Scientist: The target is the RstB2 protein: MPLTVVVIGCEHSQGLSKKDDKPYNFAQVNYLAPNKGWSSDKGACQAVGLDKKQIAMSPNPSLVSVFKGLEDEFPLLCELSLDADPENPARNIVVDIKPVEA

The starting minibinder is: DINKFRMIFRHRGFLLDMKLDAEKKVMHITIKPEGDKKLTDKEKGQIEILAKAIAGLHLESLGEEIIDATVEWEKISDKEHKATLTFEKRPLNQ

This is the structural model for those sequences.
């Protein structure tokens, strides 16, 4: 289930919630997408250029390290591999990344 | 002008300045190696892939898709190269 996008990086957030001290550990890939705007019967947004989009990513430390190893190469056209989120099997998350090679 | 787009960034040891004009169906790219980085055929291929992807994203924001893209290279000096991406386009959903 690969997804090919221009990746600009990732974020890995972990710690304790300020409300209840419950631990959190999540990650996401940041990528570029067309900025398409929106339209409704009450208004519109005309958009030009690119938009930053996010997709959930496994917080696996080895995957985070792969992104760290690519930091000098972003923005980079990459193939993202997705698989079911073990914490929420109804959604897919990024479990691997590899650059598209010439 | 919504047909024009410019992006300047570092990529694989090169400083890239990409100037897209969707109306003229061209992207002009200036490539400047950092330090002693060399612009090999492999690096040219990687830059072409990225340029086509970025041009495609901008065209998609205009409701269009890029087709038939070609790239021509020119060496200006040891410290500066230019690439010209020329393409055709068509409306999305045709």
């Amino acid at each position: 289930m690969p997804l090919t996008v221009v990746v600009i990086g990732c974020e890995h957030s972990q710690g304790l919630s300020k409300k209840d001290d419950k631990p959190y550990n999540f990650a996401q890939v940041n990528y570029l997408a067309p900025n398409k705007g929106w339209s409704s019967d009450k208004g519109a947004c005309q958009a030009v250029g690119l938009d930053k989009k996010q997709i959930a990513m496994s917080p696996n430390p080895s995957l985070v390290s792969v992104f760290k190893g690519l930091e000098d190469e972003f923005p980079l056209l990459c193939e993202l591999s997705l698989d079911a989120d073990p914490e929420n099997p109804a959604r897919n998350i990024v479990v691997d990344i590899k650059p598209v090679e010439a | 002008d919504i047909n024009k787009f410019r992006m300047i960034f570092r990529h694989r040891g090169f400083l890239l300045d990409m100037k897209l004009d969707a109306e003229k169906k061209v992207m002009h790219i200036t490539i400047k190696p950092e330090g002693d980085k060399k612009l090999t055929d492999k690096e040219k291929g990687q830059i072409e892939i990225l340029a086509k992807a970025i041009a495609g994203l901008h065209l998609e924001s205009l409701g269009e898709e890029i087709i038939d893209a070609t790239v021509e290279w020119e060496k200006i000096s040891d410290k500066e190269h230019k690439a010209t991406l020329t393409f055709e386009k068509r409306p999305l959903n045709q």

Colleague: The structures and effects on binding are all computed estimates, presumably reasonable, but not measurements.

Scientist: F9P changes a phenylalanine in the binder's first strand that rests on target P75. Is binding predicted to be tighter or looser?

Colleague: Neither, really. Proline still meets P75, so that contact seems not to need an aromatic ring. The starting design remains our template, the best so far.

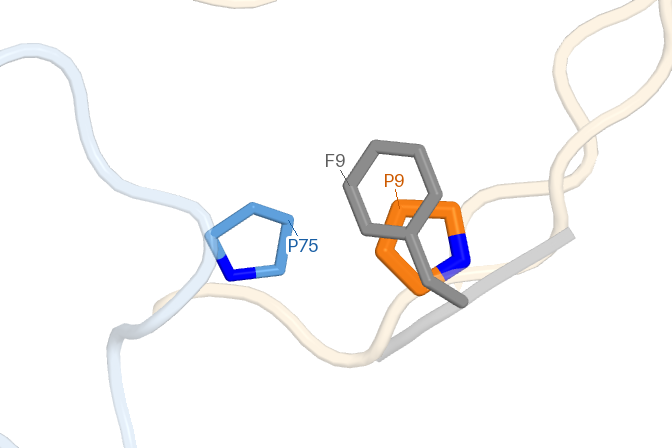
F9P beside target P75, with the old side chain gray, the new one orange and target residues blue. These views use one predicted model apiece and draw its polar contacts as dashes; some don't hold up in repeat predictions, and the text doesn't count them.

Scientist: F5L replaces another first-strand phenylalanine, which lies against target L50. Would this variant be expected to bind less well than the template?

Colleague: No, comparable binding is expected, and the change is not kept. The smaller leucine only grazes target L50, so some loosening there appears tolerable.

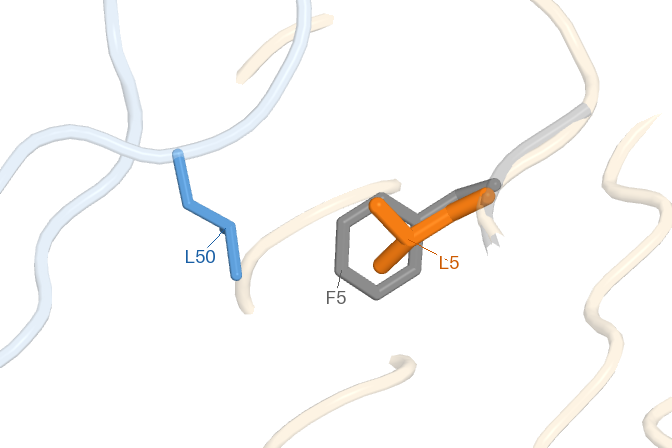
F5L beside target L50.

Scientist: I49L changes a residue in the binder's helix that touches target L77, V100 and A102. It comes with I66L, in the fourth strand, which has no stable target contact. Is this variant predicted to strengthen or weaken binding?

Colleague: Neither; predicted binding stays about the same, and the template stands. L49 loses L77 but keeps V100 and A102, perhaps enough nonpolar contact to do the job. L66 stays off the target.

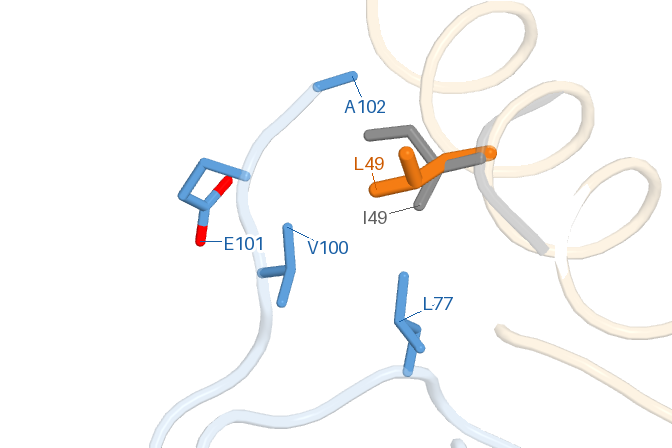
I49L with target L77, V100, E101 and A102.

Scientist: Binder F5 sits against target L50, and G45, in the helix, just brushes target A102. Tighter or looser predicted binding after F5Y with G45Y?

Colleague: Looser, by prediction, so both are dropped. The binder can't be placed reliably on the target, leaving no contacts to interpret. A hydroxyl at 5 or a large ring at 45 might fit poorly.

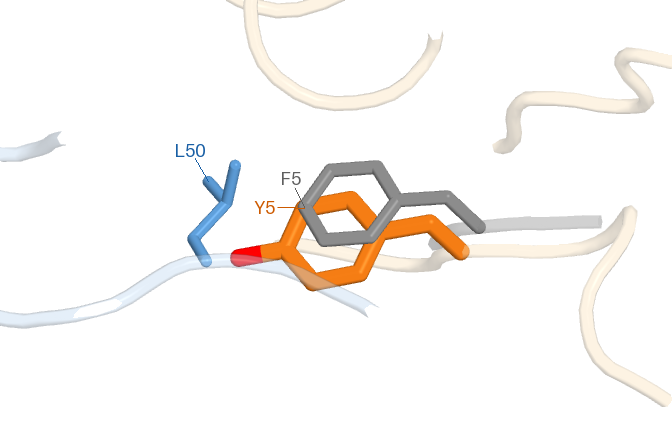
F5Y beside target L50.

Scientist: L20A shortens a second-strand residue with no lasting target contact, while I49L changes the isoleucine touching target L77, V100 and A102. Would one expect this variant to bind less well?

Colleague: No; one would expect better binding, and it becomes the template. A20 stays off the target, L49 keeps V100 and A102, and target V6 now meets binder L50 instead of binder L57. I49L brings no gain when paired with I66L, so L20A may contribute by shifting the binder's internal packing, though neither change is isolated.

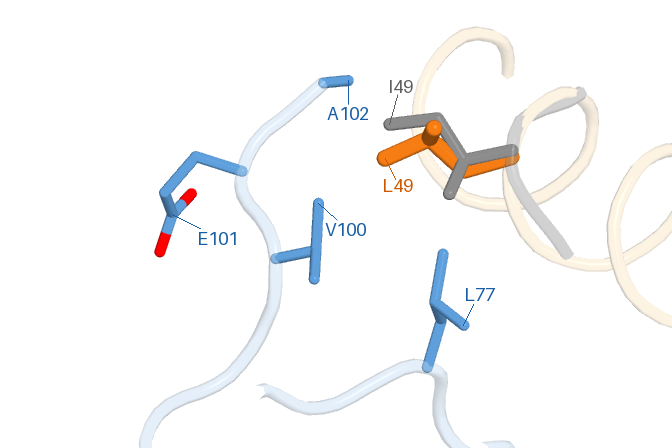
I49L among target L77, V100, E101 and A102.

Scientist: Binder R12, in a loop, forms a salt bridge with target E73, and helix residue L57 nestles against target L32, A33, P34 and L50. Is R12E with L57V predicted to strengthen or weaken binding?

Colleague: Predicted to weaken it greatly, so the template stays. E12 puts a negative charge beside the negative E73. V57 keeps the same partners, and binder Q46 moves its hydrogen bond from the target's A102 backbone to E101. Repulsion is a likely cause, although the shorter valine may also fit less snugly.

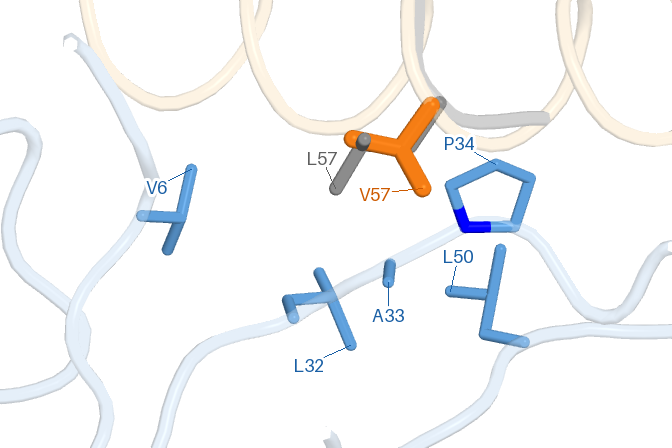
L57V with target V6, L32, A33, P34 and L50.

Scientist: Binder F9 touches target P75, and binder L49 touches target V100 and A102. Is modelled binding tighter or looser after F9V with L49K?

Colleague: Much looser in the prediction, and neither is kept. V9 still meets P75. K49 lies along target L77, V100, E101 and A102, hydrogen bonding to the V100 and E101 backbones. Binder Q46 loses its bond to A102, and target V6 switches from binder L50 back to L57. Those new bonds may not repay the cost of putting a charge among nonpolar groups, but valine could share the blame.

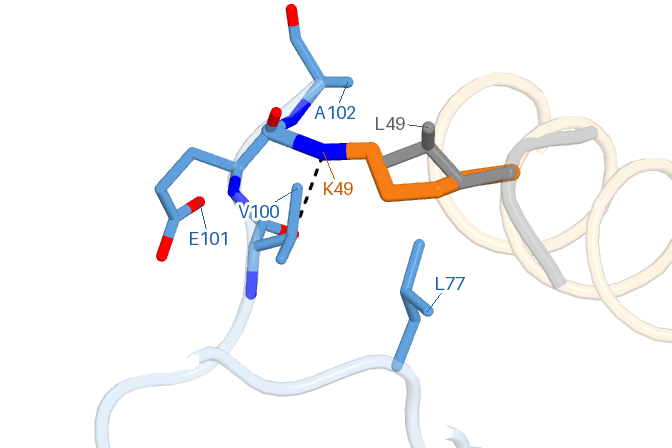
L49K with target L77, V100, E101 and A102.

Scientist: F5Y, L49V and L50Y come together. Binder F5 contacts target L50, L49 contacts target V100 and A102, and the binder's own L50, in the helix, contacts target V6. Is this variant expected to bind less well than the template?

Colleague: Yes, predicted binding is far weaker, so the template is unchanged. No dependable bound arrangement emerges. Both variants containing F5Y have that problem, which makes it suspect, though tyrosine at 50 could crowd the interface and valine at 49 could leave a gap.

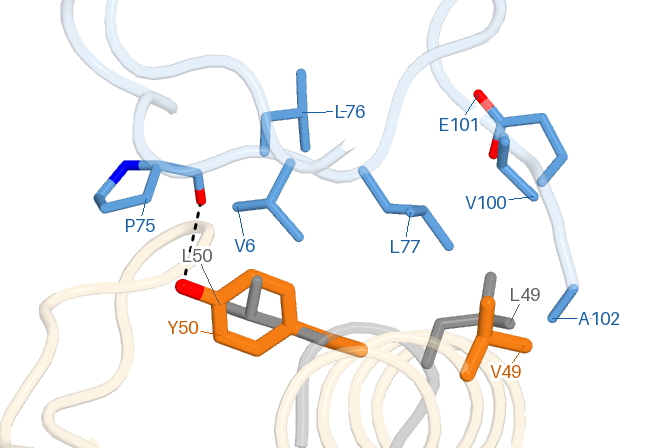
L49V and L50Y with target V6, P75, L77, V100 and A102.

Scientist: Now H11T, H28N and Q46R. First-strand H11 hydrogen bonds to the target backbone at E73 and P75, and helix residue Q46 does so at A102. Third-strand H28 has no regular target partner. Is binding predicted to strengthen or weaken?

Colleague: Predicted to strengthen, and all three enter the template. T11 keeps the E73 backbone bond, R46 forms a salt bridge with target E101, and N28 stays off the target. Binder R12 also gains a backbone-to-backbone hydrogen bond with target D72. The smaller threonine may let the backbones approach while arginine complements an acidic surface, but the credit can't be divided.

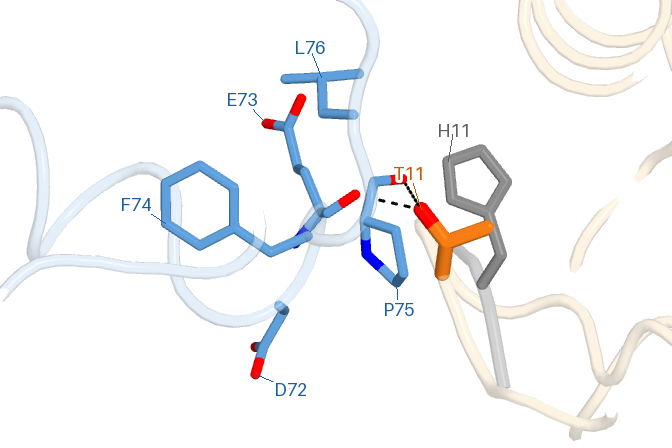
H11T with target D72, E73, F74, P75 and L76.

Scientist: F14L changes a second-strand residue with no persistent target contact. Tighter or looser predicted binding?

Colleague: Tighter, as modelled, and this becomes the template. L14 doesn't engage the target either, but binder L49 now also touches target E101. The effect is presumably indirect, perhaps a small adjustment of the fold; the contacts don't settle it.

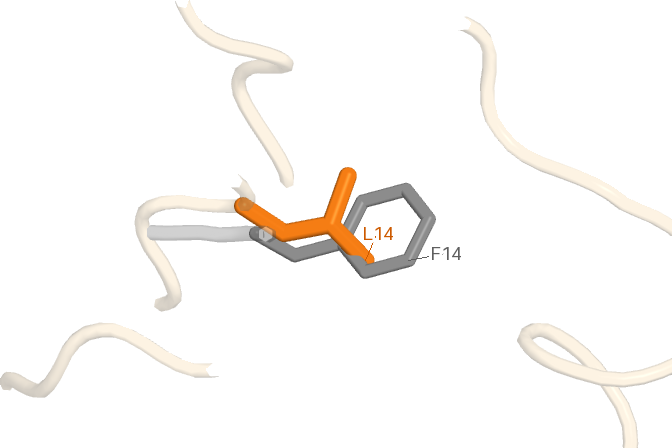
F14L, with no target residue near enough to draw.

Scientist: I54V and L57F are both in the helix. I54 has no stable target contact, while L57 rests on target L32, A33, P34 and L50. Would one expect this variant to bind less well?

Colleague: Yes, it is expected to bind much less well, and it is set aside. V54 skims target L50, and F57 keeps leucine's partners and adds target V6. The ring may be too bulky for that patch, or trimming I54 may unsettle the helix. Touching more of the target need not mean fitting it better.

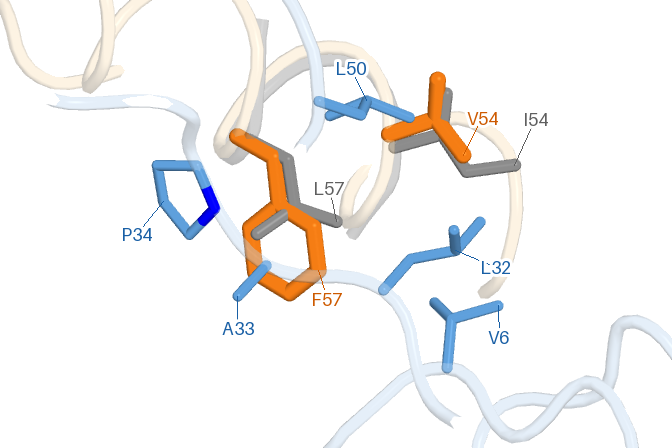
L57F and I54V with target V6, L32, A33, P34 and L50.

Scientist: Is I66L alone, at that fourth-strand position off the interface, predicted to strengthen or weaken binding?

Colleague: Neither; predicted binding is about level, so I66 stays. Leucine finds no target partner either, and the fold probably accepts both similar side chains.

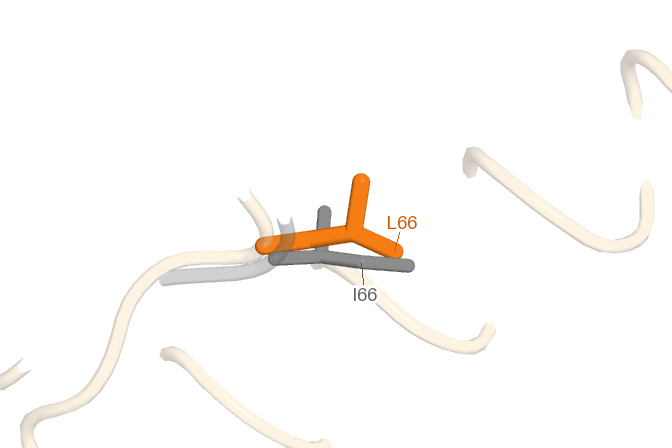
I66L, with no target residue close enough to show.

Scientist: Binder F9 leans on target P75, while helix residue E60 touches target P34 and forms a salt bridge with target K36. Is computed binding tighter or looser after F9I with E60W?

Colleague: The prediction is far looser, so neither carries forward. I9 retains P75, and W60 lies against P34 and K36 but cannot form the salt bridge. Since position 9 tolerates proline, the lost charge pair or tryptophan's bulk seems the likelier cause. Still, both variants with a beta-branched residue at 9, valine or isoleucine, fare badly.

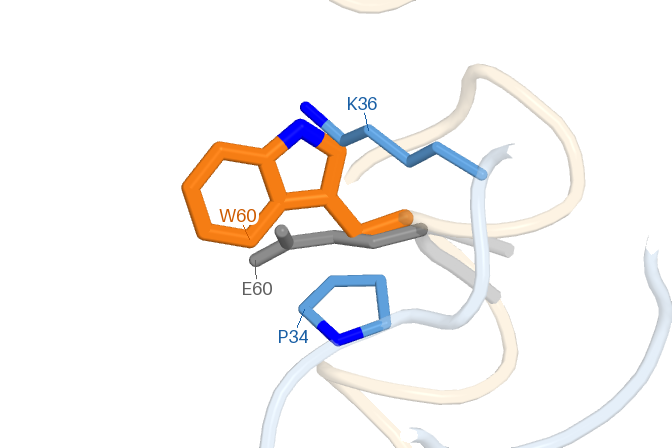
E60W with target P34 and K36.

Scientist: I67V trims a fourth-strand residue that makes no consistent target contact. Would this variant be expected to bind less well?

Colleague: No, similar binding is expected, and the template keeps I67. Valine also stays off the target, and the missing carbon apparently matters little.

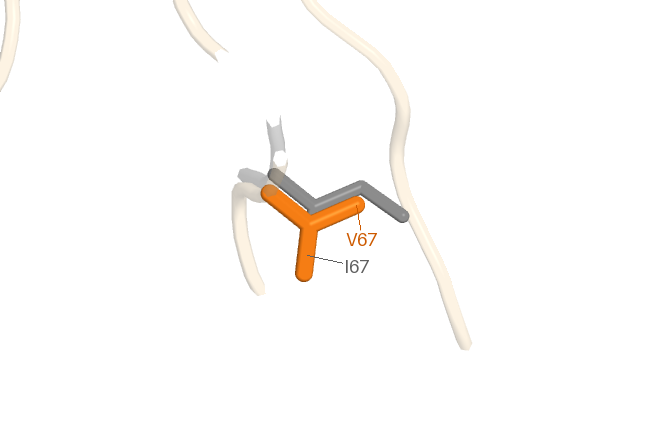
I67V, with no target residue near enough to appear.

Scientist: Binder F5 meets target L50, and S61, in the helix, meets target P34. Is F5D with S61M predicted to strengthen or weaken binding?

Colleague: Predicted to weaken it sharply, so both are discarded. D5 lets go of the target, and binder I2 loses target V48. M61 spreads across target P34, N35, V48 and G49, binder M7 reaches target L50, and binder T11 bonds to the target's D72 backbone. Aspartate probably suits the nonpolar surface around target L50 poorly, though methionine may also displace I2.

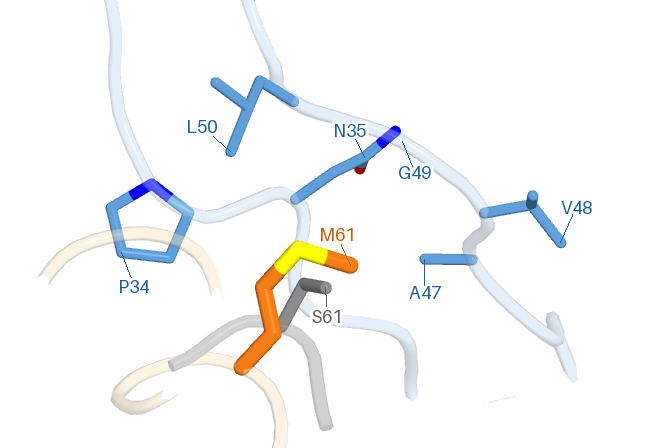
S61M with target P34, N35, A47, V48, G49 and L50.

Scientist: I2P changes a loop residue touching target V48, and E64L a fourth-strand residue with no firm target contact. Tighter or looser binding, as modelled?

Colleague: Neither, really, by prediction, so the template holds. P2 only brushes V48 and L64 stays off the target, suggesting that close contact with V48 is dispensable.

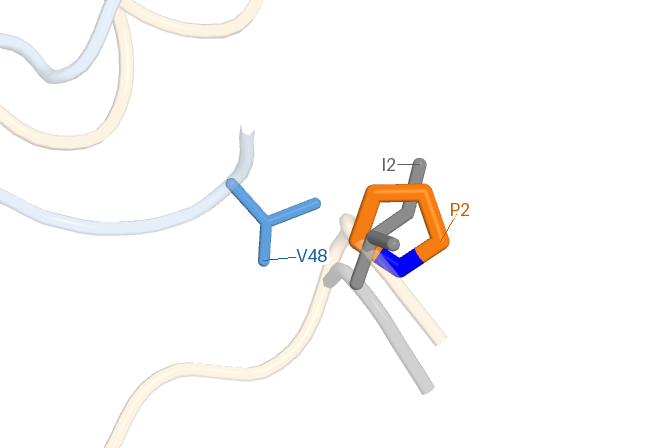
I2P beside target V48.

Scientist: Binder R12 has its salt bridge with target E73 and its backbone bond with target D72, while binder L50 sits on target V6 and P75. Is the variant with R12V and L50R expected to bind less well than the template?

Colleague: Yes, predicted binding is weaker, and neither change is adopted. V12 keeps the backbone bond and still touches E73, without the salt bridge. R50 leaves V6, hydrogen bonds to the P75 backbone and touches target L76. Losing the charge pair and bringing arginine onto a nonpolar patch could each contribute.

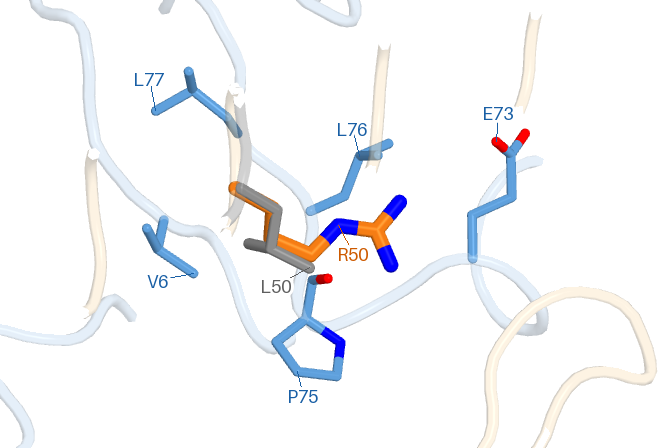
L50R with target V6, E73, P75, L76 and L77.

Scientist: Which design comes out best overall?

Colleague: The template carrying H11T, F14L, L20A, H28N, Q46R and I49L. It is predicted to bind far better than the start, and its interface is modelled with confidence. Its sequence is: DINKFRMIFRTRGLLLDMKADAEKKVMNITIKPEGDKKLTDKEKGRIELLAKAIAGLHLESLGEEIIDATVEWEKISDKEHKATLTFEKRPLNQ

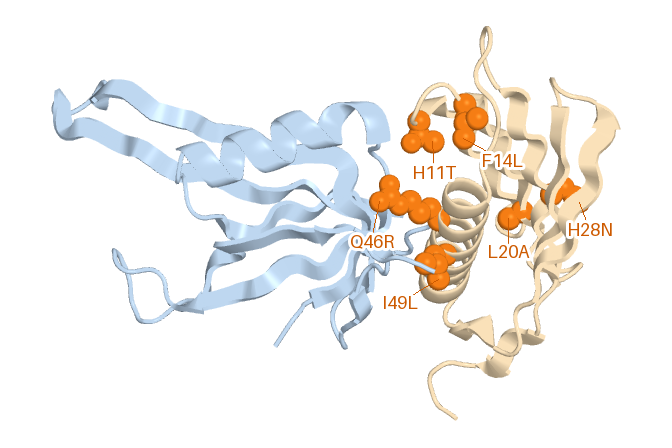
The final complex, with the target pale blue, the binder pale orange and side chains that differ from the start as orange spheres.

Scientist: So what does this target want from a binder?

Colleague: The predictions favor medium-sized nonpolar side chains along the binder's helix: L49 against target V100, E101 and A102, L50 against target V6 and P75, and L57 against target L32, A33, P34 and L50. The first strand adds F5 on target L50, with M7 and F9 on target P75. Leucine at 5 and proline at 9 are tolerated.

Around these, they favor complementary charges: binder R12 with target E73, binder R46 with target E73 and E101, and binder E60 with target K36. A small polar T11 and the backbone of R12 hydrogen bond to the target backbone at E73 and D72, respectively. Off the interface, leucine at 14 helps predicted binding, and alanine at 20 may too.

They disfavor variants that remove the salt bridges or put charges at binder positions 5, 49 or 50. The same goes for tyrosine at 5 or 50, and for shrinking or enlarging L57. Each of those changes comes with others, so the cautions are inferences, but together they point to a snug nonpolar center bordered by matching charges.